Researcher: This site asks a binder to cover exposed hydrophobic side chains while accommodating the lysines and acidic residues among them. The target is a bacterial OB-fold domain-containing protein from Campylobacter, and the binder is an antibody Fv.

Target: MKKIITISLAASIAMAGGFVSKHQSENVISVKEALKLNDDTKVVLEGKIKSHIKSDKYEFADKNGDVIVVEIGDKKWGNVTANEDTPLRIRGEVDKELTKMKIDVDSVEVVK

Starting design: VH: QVQLQESGPGLVKPSETLSLTCTVSGFSINSYEWHWVRQAPGKGLEWLGVIDYDGSTLYNTPFTSRLTISVDTSKNQFSLKLSSVTAADTAVYYCARSKDLTFDHWGQGTLVTVSS VL: EIVLTQSPDFQSVTPKEKVTITCRASQSVVAGLHWYQQKPDQSPKLLIKHADILESGIPSRFSGSGSGTDFTLTINSLEAEDAATYYCQQFYSTPLTFGQGTKLEIK

A model of the two together, with the target as the first chain:
């Protein structure tokens, strides 16, 4: 597994004219946590796609086995090809409409 | 302050159509989702269906052939029609708003009796 | 359809006692379970959302817990005004369903 490890924010500057670049770690949350968030909240989840429902909708399971529907448009897959065993990191936002909750996925990457 | 109020006839004859309107005040119905829920006397709550402001609906399975929910955004109202009613449809009918998948506001409820 | 089964159906309780009501779902609803209070001749009132989040304006003696299939509503030191029927309700999957209710009465 490769995680995006983002790096410490080094906010203090010893002012010799230095520039400090930073990498931010992503806060991966569980399906349970995502379910409690408001509509349009941006989220990052890790897990596997269990099945293709139809069109661009899939069942996505986190490591705890909890399932949520995700919507991944063809362009949002990028170069990723996945099956039921491929660990994925997905980024998107909570979408709560018509008594349904899903994640509108903006990007997908493989976690190995 | 959001308030919901059901209105319509309290008595409907068997085989006729039950028709109710929910008037929303203090907030526009152009967002969120709007539901009908009923409760037979002495019984629990039963979800009937939902509509959003653009007219998309979803009905509980037993009602798909008899139930119509509609919205009139210009009047800030949504409505219920239940056709071919029987005594089993006697209940208190509630309209409700959902926000973030919770029912956060309910109407006062109106009793509809189905009787000859 | 997800069936929610509450326990007990009825409980007669003494003020200031701790009261526990359970709700069991026929399949996992993750944290998509809410609790409502309904007093006689009134509409339901939201108490707890998403299993364990107290709704604004609800007294802190109410709390919720659970995830998956097993959920609990707790009233820590019952007040006379808490005599009501309590319902769990799931929003995880349509059709939306309610538990059968738990009626609390004061001894």
């Amino acid at each position: 597994m490769k995680k995006i490890i983002t790096i410490s924010l080094a906010a203090s500057i010893a002012m010799a004219g230095g520039f400090v670049s930073k990498h931010q770690s992503e806060n991966v949350i569980s399906v349970k946590e995502a379910l409690k968030l408001n509509d349009d909240t941006k989220v990052v989840l890790e897990g596997k796609i269990k099945s293709h429902i139809k069109s661009d909708k899939y069942e996505f399971a986190d490591k705890n086995g909890d399932v949520i529907v995700v919507e991944i448009g063809d362009k949002k897959w990028g170069n990723v090809t996945a099956n039921e065993d491929t660990p994925l990191r997905i980024r998107g936002e909570v979408d709560k409409e018509l008594t349904k909750m899903k994640i509108d996925v903006d990007s997908v990457e493989v976690v190995k | 302050q959001v308030q919901l109020q059901e209105s319509g006839p309290g008595l409907v004859k068997p085989s006729e159509t039950l028709s109710l309107t929910c008037t929303v005040s203090g907030f526009s119905i152009n967002s969120y989702e709007w539901h009908w829920v009923r409760q037979a006397p002495g019984k629990g709550l039963e979800w009937l269906g939902v509509i959003d402001y653009d007219g998309s609906t979803l009905y509980n399975t037993p009602f798909t052939s008899r139930l119509t929910i509609s919205v009139d955004t210009s009047k800030n109202q949504f409505s219920l029609k239940l056709s071919s009613v029987t005594a089993a449809d006697t209940a208190v009918y509630y309209c409700a708003r959902s926000k973030d998948l919770t029912f956060d506001h309910w109407g006062q409820g109106t009793l509809v009796t189905v009787s000859s | 359809e997800i069936v929610l089964t509450q326990s007990p159906d009825f409980q007669s309780v003494t003020p200031k006692e701790k009261v526990t009501i359970t709700c069991r779902a026929s399949q996992s609803v993750v944290a998509g379970l809410h609790w409502y209070q309904q007093k006689p001749d009134q509409s339901p009132k939201l108490l707890i959302k998403h299993a364990d989040i107290l709704e604004s304006g609800i007294p802190s003696r109410f709390s919720g817990s659970g995830s998956g299939t097993d959920f609990t509503l707790t009233i820590n030191s019952l007040e006379a005004e808490d005599a009501a029927t309590y319902y769990c309700q799931q929003f995880y999957s349509t059709p939306l369903t309610f538990g059968q209710g738990t009626k609390l009465e004061i001894k």

How should I read the outcomes?

Modeller: Every structure and outcome here reflects how a prediction model sees the interface, and none is a laboratory measurement. Each candidate is compared with the parent, the best design so far. Numbering is sequential along each chain; binder residues carry VH or VL, and all others are the target's.

Researcher: What does VH D100Y, in CDR-H3, do?

Modeller: It is predicted to weaken binding. The aspartate only grazes target N38, D39 and K96. The tyrosine variant has no reliable placement on the target, so its contacts are unknown, but a bulky neutral ring may suit these polar neighbours less than a small acid does. The parent stays.

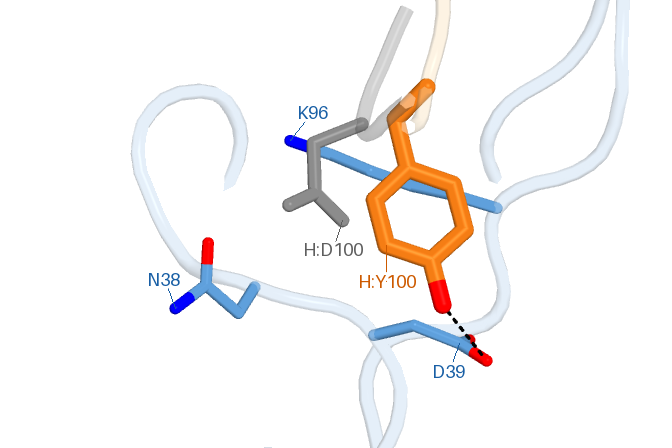
VH D100Y near target N38, D39 and K96, with the old side chain gray, the new one orange and target residues blue. The close-ups each come from a single predicted structure, whose polar contacts are dashed; the description keeps to bonds found in a majority of the models.

Researcher: And VH L58K in CDR-H2 with VH L101H in CDR-H3?

Modeller: Predicted binding is weaker, so neither is kept. VH L58 brushes L98 and T99, while VH L101 rests against K96, T99 and M101. The new arrangement is uncertain. Replacing leucines with polar residues could cost hydrophobic contact, though I cannot separate the two effects.

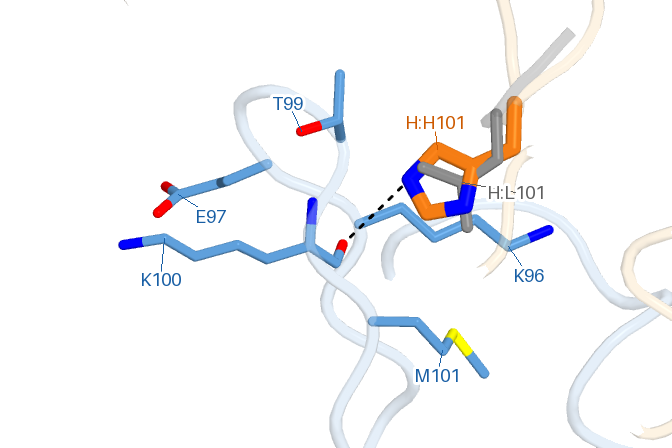
VH L101H beside target K96, T99 and M101.

Researcher: How about VH D100L?

Modeller: It is predicted to diminish binding sharply, and is set aside. No dependable structure shows what replaces the light contacts with N38, D39 and K96. Leucine and tyrosine both remove a negative charge near K96, which suggests the acid matters more than its sparse contacts imply.

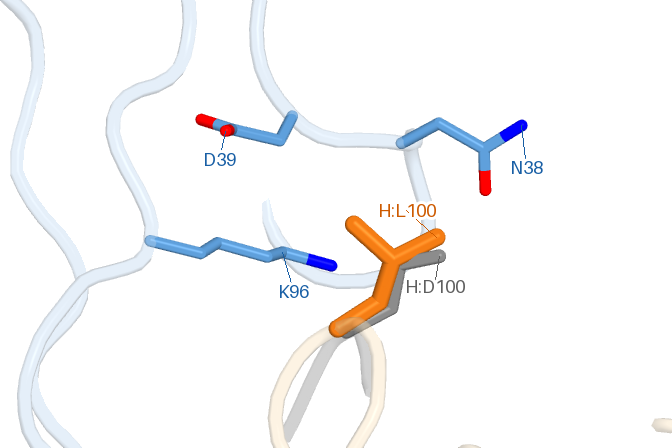
VH D100L laid onto the parent's pose, near target N38, D39 and K96.

Researcher: What about VL V30R in CDR-L1 with VL T94E in CDR-L3?

Modeller: That candidate is less likely to bind, by the model, and the parent remains. VL V30 nestles against K32, L35 and D66, and VL T94 just reaches T99. The variant's contacts are unresolved. Arginine might crowd the valine's space or repel K32, but the glutamate could also be responsible.

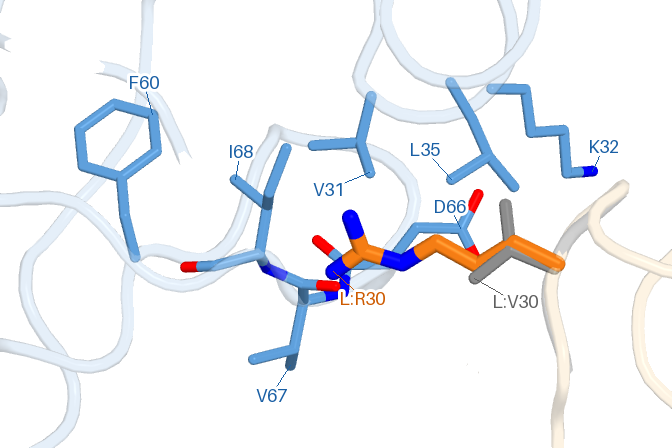
VL V30R laid onto the parent's pose, among target residues including K32, L35 and D66.

Researcher: What happens with VH V50I, in CDR-H2, plus VH D100N?

Modeller: Predicted binding is much weaker, so both are dropped. VH V50 lies against L98 and T99, and VH D100 sits near K96. The model cannot place this variant with confidence. Both changes look conservative, yet isoleucine adds bulk at an existing contact and asparagine removes a charge; either might matter.

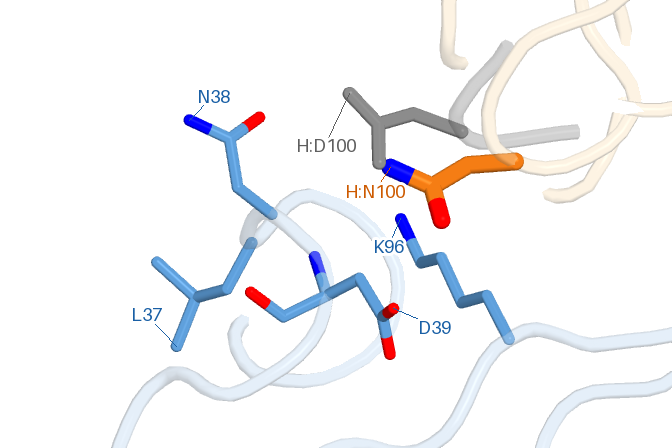
VH D100N laid onto the parent's pose, near target L37, N38, D39 and K96.

Researcher: And VH D100T with VL Y92F, in CDR-L3?

Modeller: The pair is predicted to weaken binding and is not retained. VL Y92 hydrogen-bonds to the backbone of V67, and phenylalanine lacks the hydroxyl for such a bond. Threonine again removes the acid near K96. Both explanations are plausible, but there is no trustworthy new pose to check.

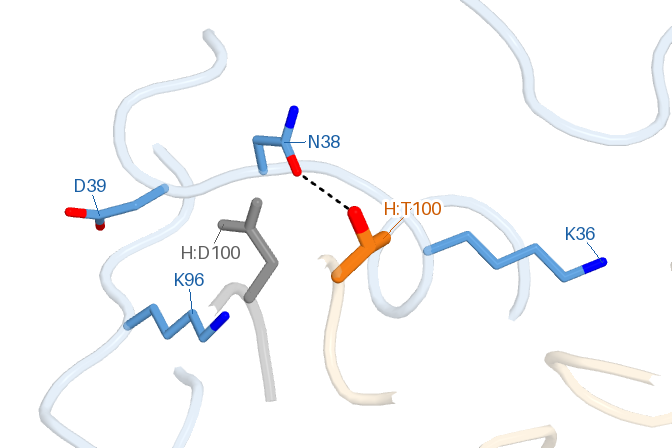
VH D100T near target K36, N38, D39 and K96.

Researcher: What does VL F91S, in CDR-L3, do?

Modeller: It is predicted to strengthen binding greatly, and this candidate becomes the parent. Phenylalanine and serine both only skim T99, so direct contact does not explain it. Elsewhere, VL T94 gains a hydrogen bond to T99, while VH L101 loses its contact with M101. Removing the ring may let CDR-L3 settle better against the target loop.

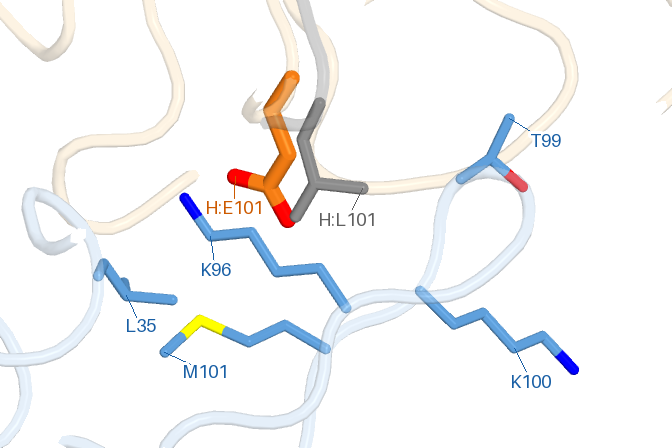
VH L101E, a separate change, beside target K96, T99 and M101.

Researcher: Against the starting design, how does VH L101E alone fare?

Modeller: It is predicted to diminish binding and is not kept. The leucine covers K96, T99 and M101, while the glutamate's placement is uncertain. An acid could in principle pair with K96, but this spot appears to prefer a nonpolar side chain. The design carrying VL F91S goes forward.

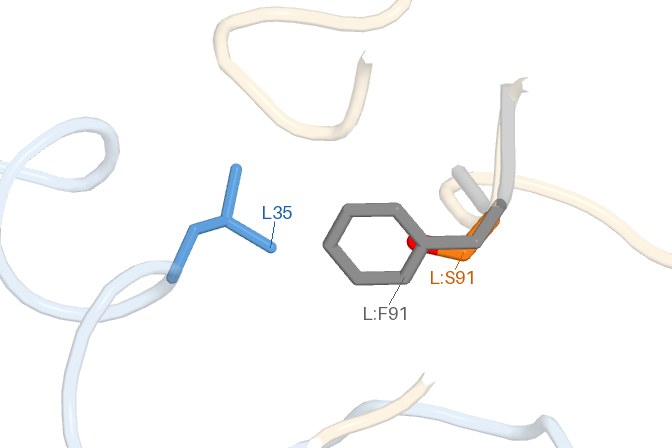
VL F91S shown with target L35.

Researcher: On that parent, what about VL Y92K?

Modeller: The candidate is far less likely to bind, by the model, so tyrosine stays. Here VL Y92 leans on L35 as well as bonding to the V67 backbone. Lysine's contacts cannot be assigned, but a flexible charged chain probably cannot reproduce a flat ring holding a hydroxyl in position.

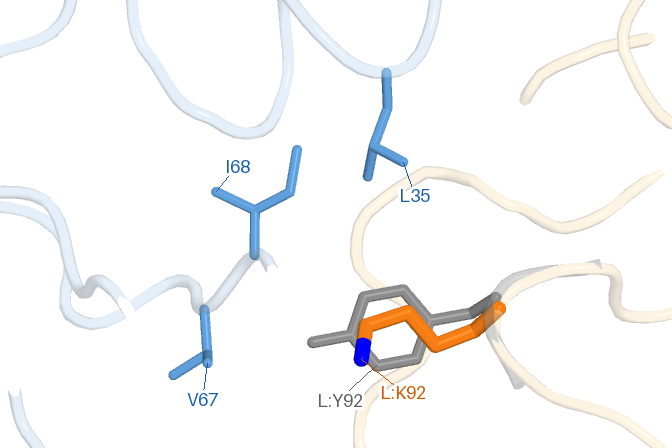
VL Y92K laid onto the parent's pose, beside target L35, V67 and I68.

Researcher: And VH V50M with VL T94W?

Modeller: Together they are predicted to weaken binding severely, and the parent stands. VH V50 meets L98 and T99, and VL T94 now hydrogen-bonds to T99. The new geometry is unclear. Both replacements are larger and may crowd the same target loop, and tryptophan also gives up threonine's hydroxyl.

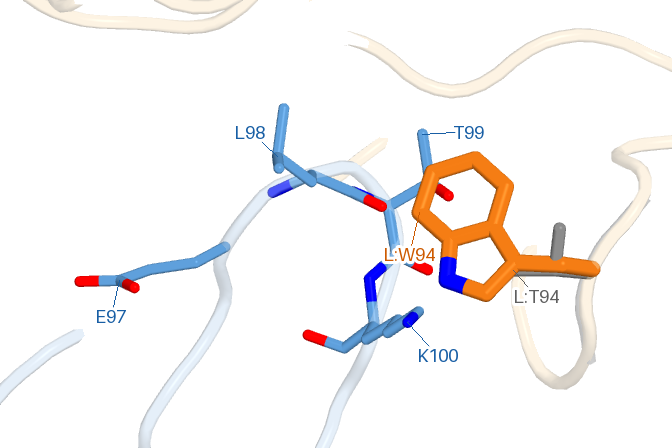
VL T94W laid onto the parent's pose, beside target E97, L98, T99 and K100.

Researcher: How does VH D100T fare with VL L96H, in CDR-L3?

Modeller: Predicted binding is far weaker, so neither carries forward. In this parent VH D100 contacts N38, and VL L96 sits against T99. The variant has no convincing pose. Losing the acid or the leucine's nonpolar surface could hurt. The earlier VH D100T candidate has a different parent and partner change, so it cannot isolate the histidine's effect.

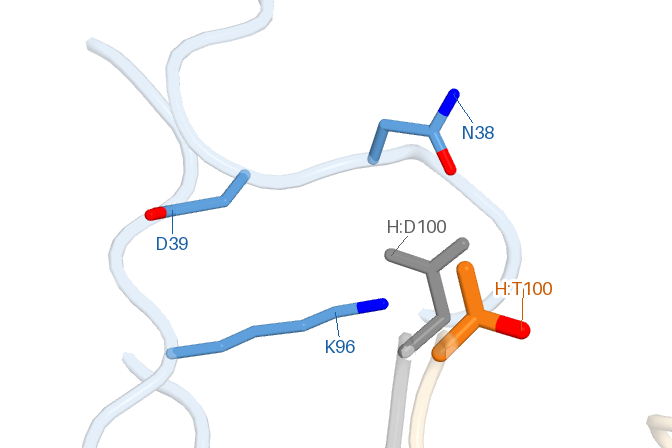
VH D100T near target N38, D39 and K96.

Researcher: What about VH L101W?

Modeller: It is predicted to diminish binding greatly, and leucine is retained. The leucine fits against K96 and T99, while tryptophan's contacts are undetermined. Taken with the glutamate result, this suggests the position needs moderate size as well as hydrophobic character.

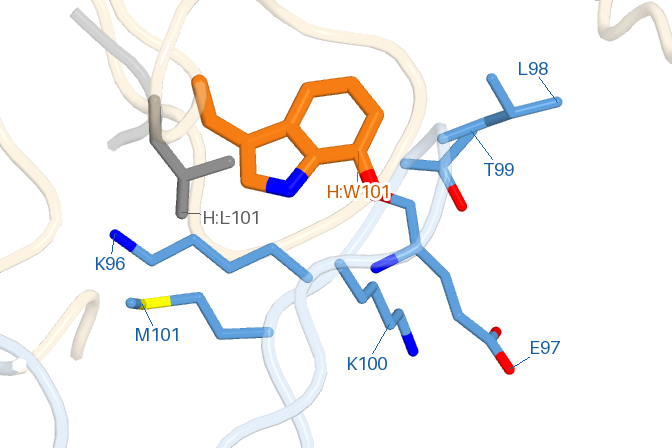
VH L101W beside the target stretch from K96 to M101.

Researcher: And VH L58K with VL S91D?

Modeller: By the model, this candidate is much less likely to bind, and it is dropped. VH L58 lightly touches L98, T99 and K100, and VL S91 grazes T99. Without a reliable new structure, I can only infer that lysine might repel K100, or that aspartate puts a charge where it is poorly accommodated.

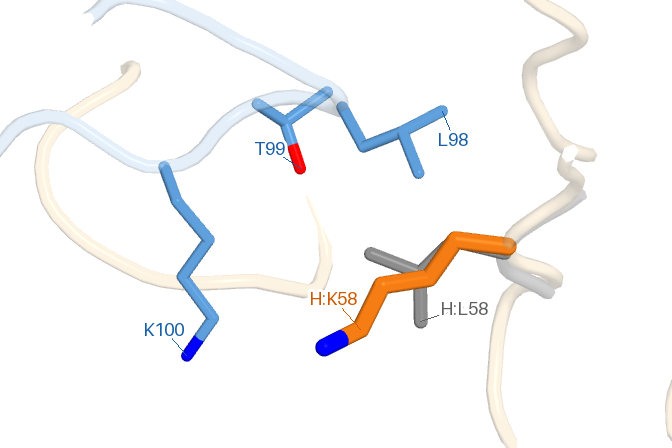
VH L58K beside target L98, T99 and K100.

Researcher: What happens with VH E33Y in CDR-H1 and VL P95S in CDR-L3?

Modeller: The pair is predicted to boost binding greatly, giving a new parent. VH E33 contacts E97 and hydrogen-bonds to the backbones of L98 and T99; tyrosine instead lies against E97 and L98. VL position 95 has no steady target contact before or after.

Around them, framework VH W47 gains contact with T99 and VH L58 with K100, while VH S56 loses L98. VL T94 exchanges its earlier hydrogen bond to T99 for one involving backbone. Tyrosine may relieve repulsion with E97 while covering L98, and losing proline may let CDR-L3 adjust, but neither change can take the credit alone.

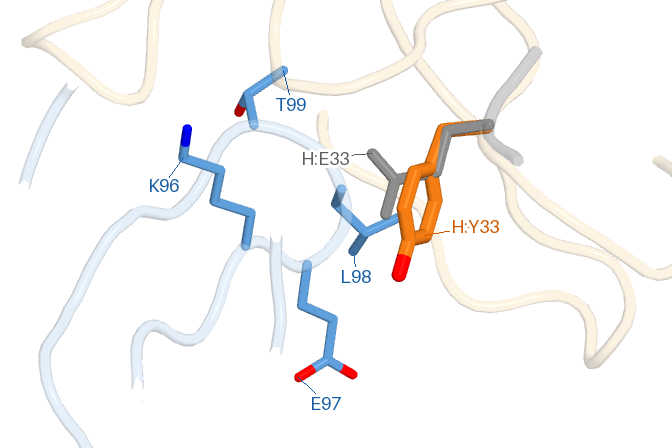
VH E33Y beside target K96, E97, L98 and T99.

Researcher: How about VL V30L with VL S93M, in CDR-L3?

Modeller: Predicted binding is much weaker, and the parent is unchanged. VL V30 still fits among K32, L35 and D66, while VL S93 scarcely reaches T99. The variant's placement is doubtful. Both candidates that enlarge VL V30 fare worse, hinting at limited room, though each includes a second change.

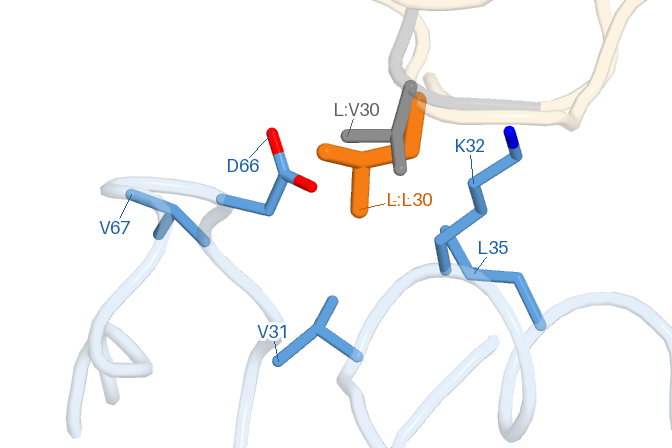
VL V30L laid onto the parent's pose, among target residues including K32, L35 and D66.

Researcher: And VH T57L, in CDR-H2?

Modeller: Predicted binding is about the same, so the parent stays. Either side chain only brushes L98, consistent with a peripheral position. A close approach between the like charges of VH D52 and target E97 disappears, without evident benefit.

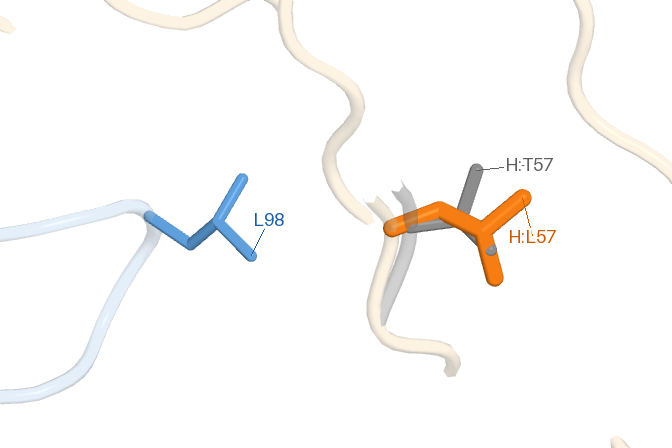
VH T57L near target L98.

Researcher: Which design comes out best overall?

Modeller: The one carrying VH E33Y, VL F91S and VL P95S. Its predicted binding is far stronger than the starting design's, and its interface is modelled with confidence.

Final design: VH: QVQLQESGPGLVKPSETLSLTCTVSGFSINSYYWHWVRQAPGKGLEWLGVIDYDGSTLYNTPFTSRLTISVDTSKNQFSLKLSSVTAADTAVYYCARSKDLTFDHWGQGTLVTVSS VL: EIVLTQSPDFQSVTPKEKVTITCRASQSVVAGLHWYQQKPDQSPKLLIKHADILESGIPSRFSGSGSGTDFTLTINSLEAEDAATYYCQQSYSTSLTFGQGTKLEIK

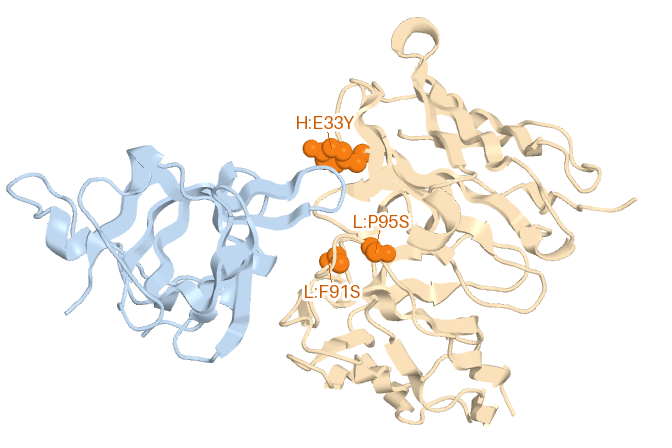
The whole final complex, with the target pale blue, the binder pale orange and side chains that differ from the start as orange spheres.

Researcher: So what does this target want from a binder?

Modeller: The predictions favor close, largely nonpolar coverage from K96 to M101. VH Y33 supplies a ring against E97 and L98, supported along that stretch by VH W47 and the aliphatic VH V50, VH L58, VH L101 and VL L96. VL T94 adds a backbone hydrogen bond to T99. An acid is favored at VH D100, which forms a salt bridge with K96 in the final model.

Around the target helix, they favor compact VL V30 against K32 and L35, acidic VL D52 paired with K36, and VL Y92 covering L35 while bonding to the V67 backbone. A small neutral serine suits VL position 91, and VL S95 is supported only together with VH Y33.

They disfavor hydrophobic replacements for VH D100, an acid or a large ring at VH L101, and lysine at VL Y92. Less certainly, because the evidence comes from paired changes, they also argue against enlarging VH V50, VL V30 or VL T94, or placing lysine at VH L58.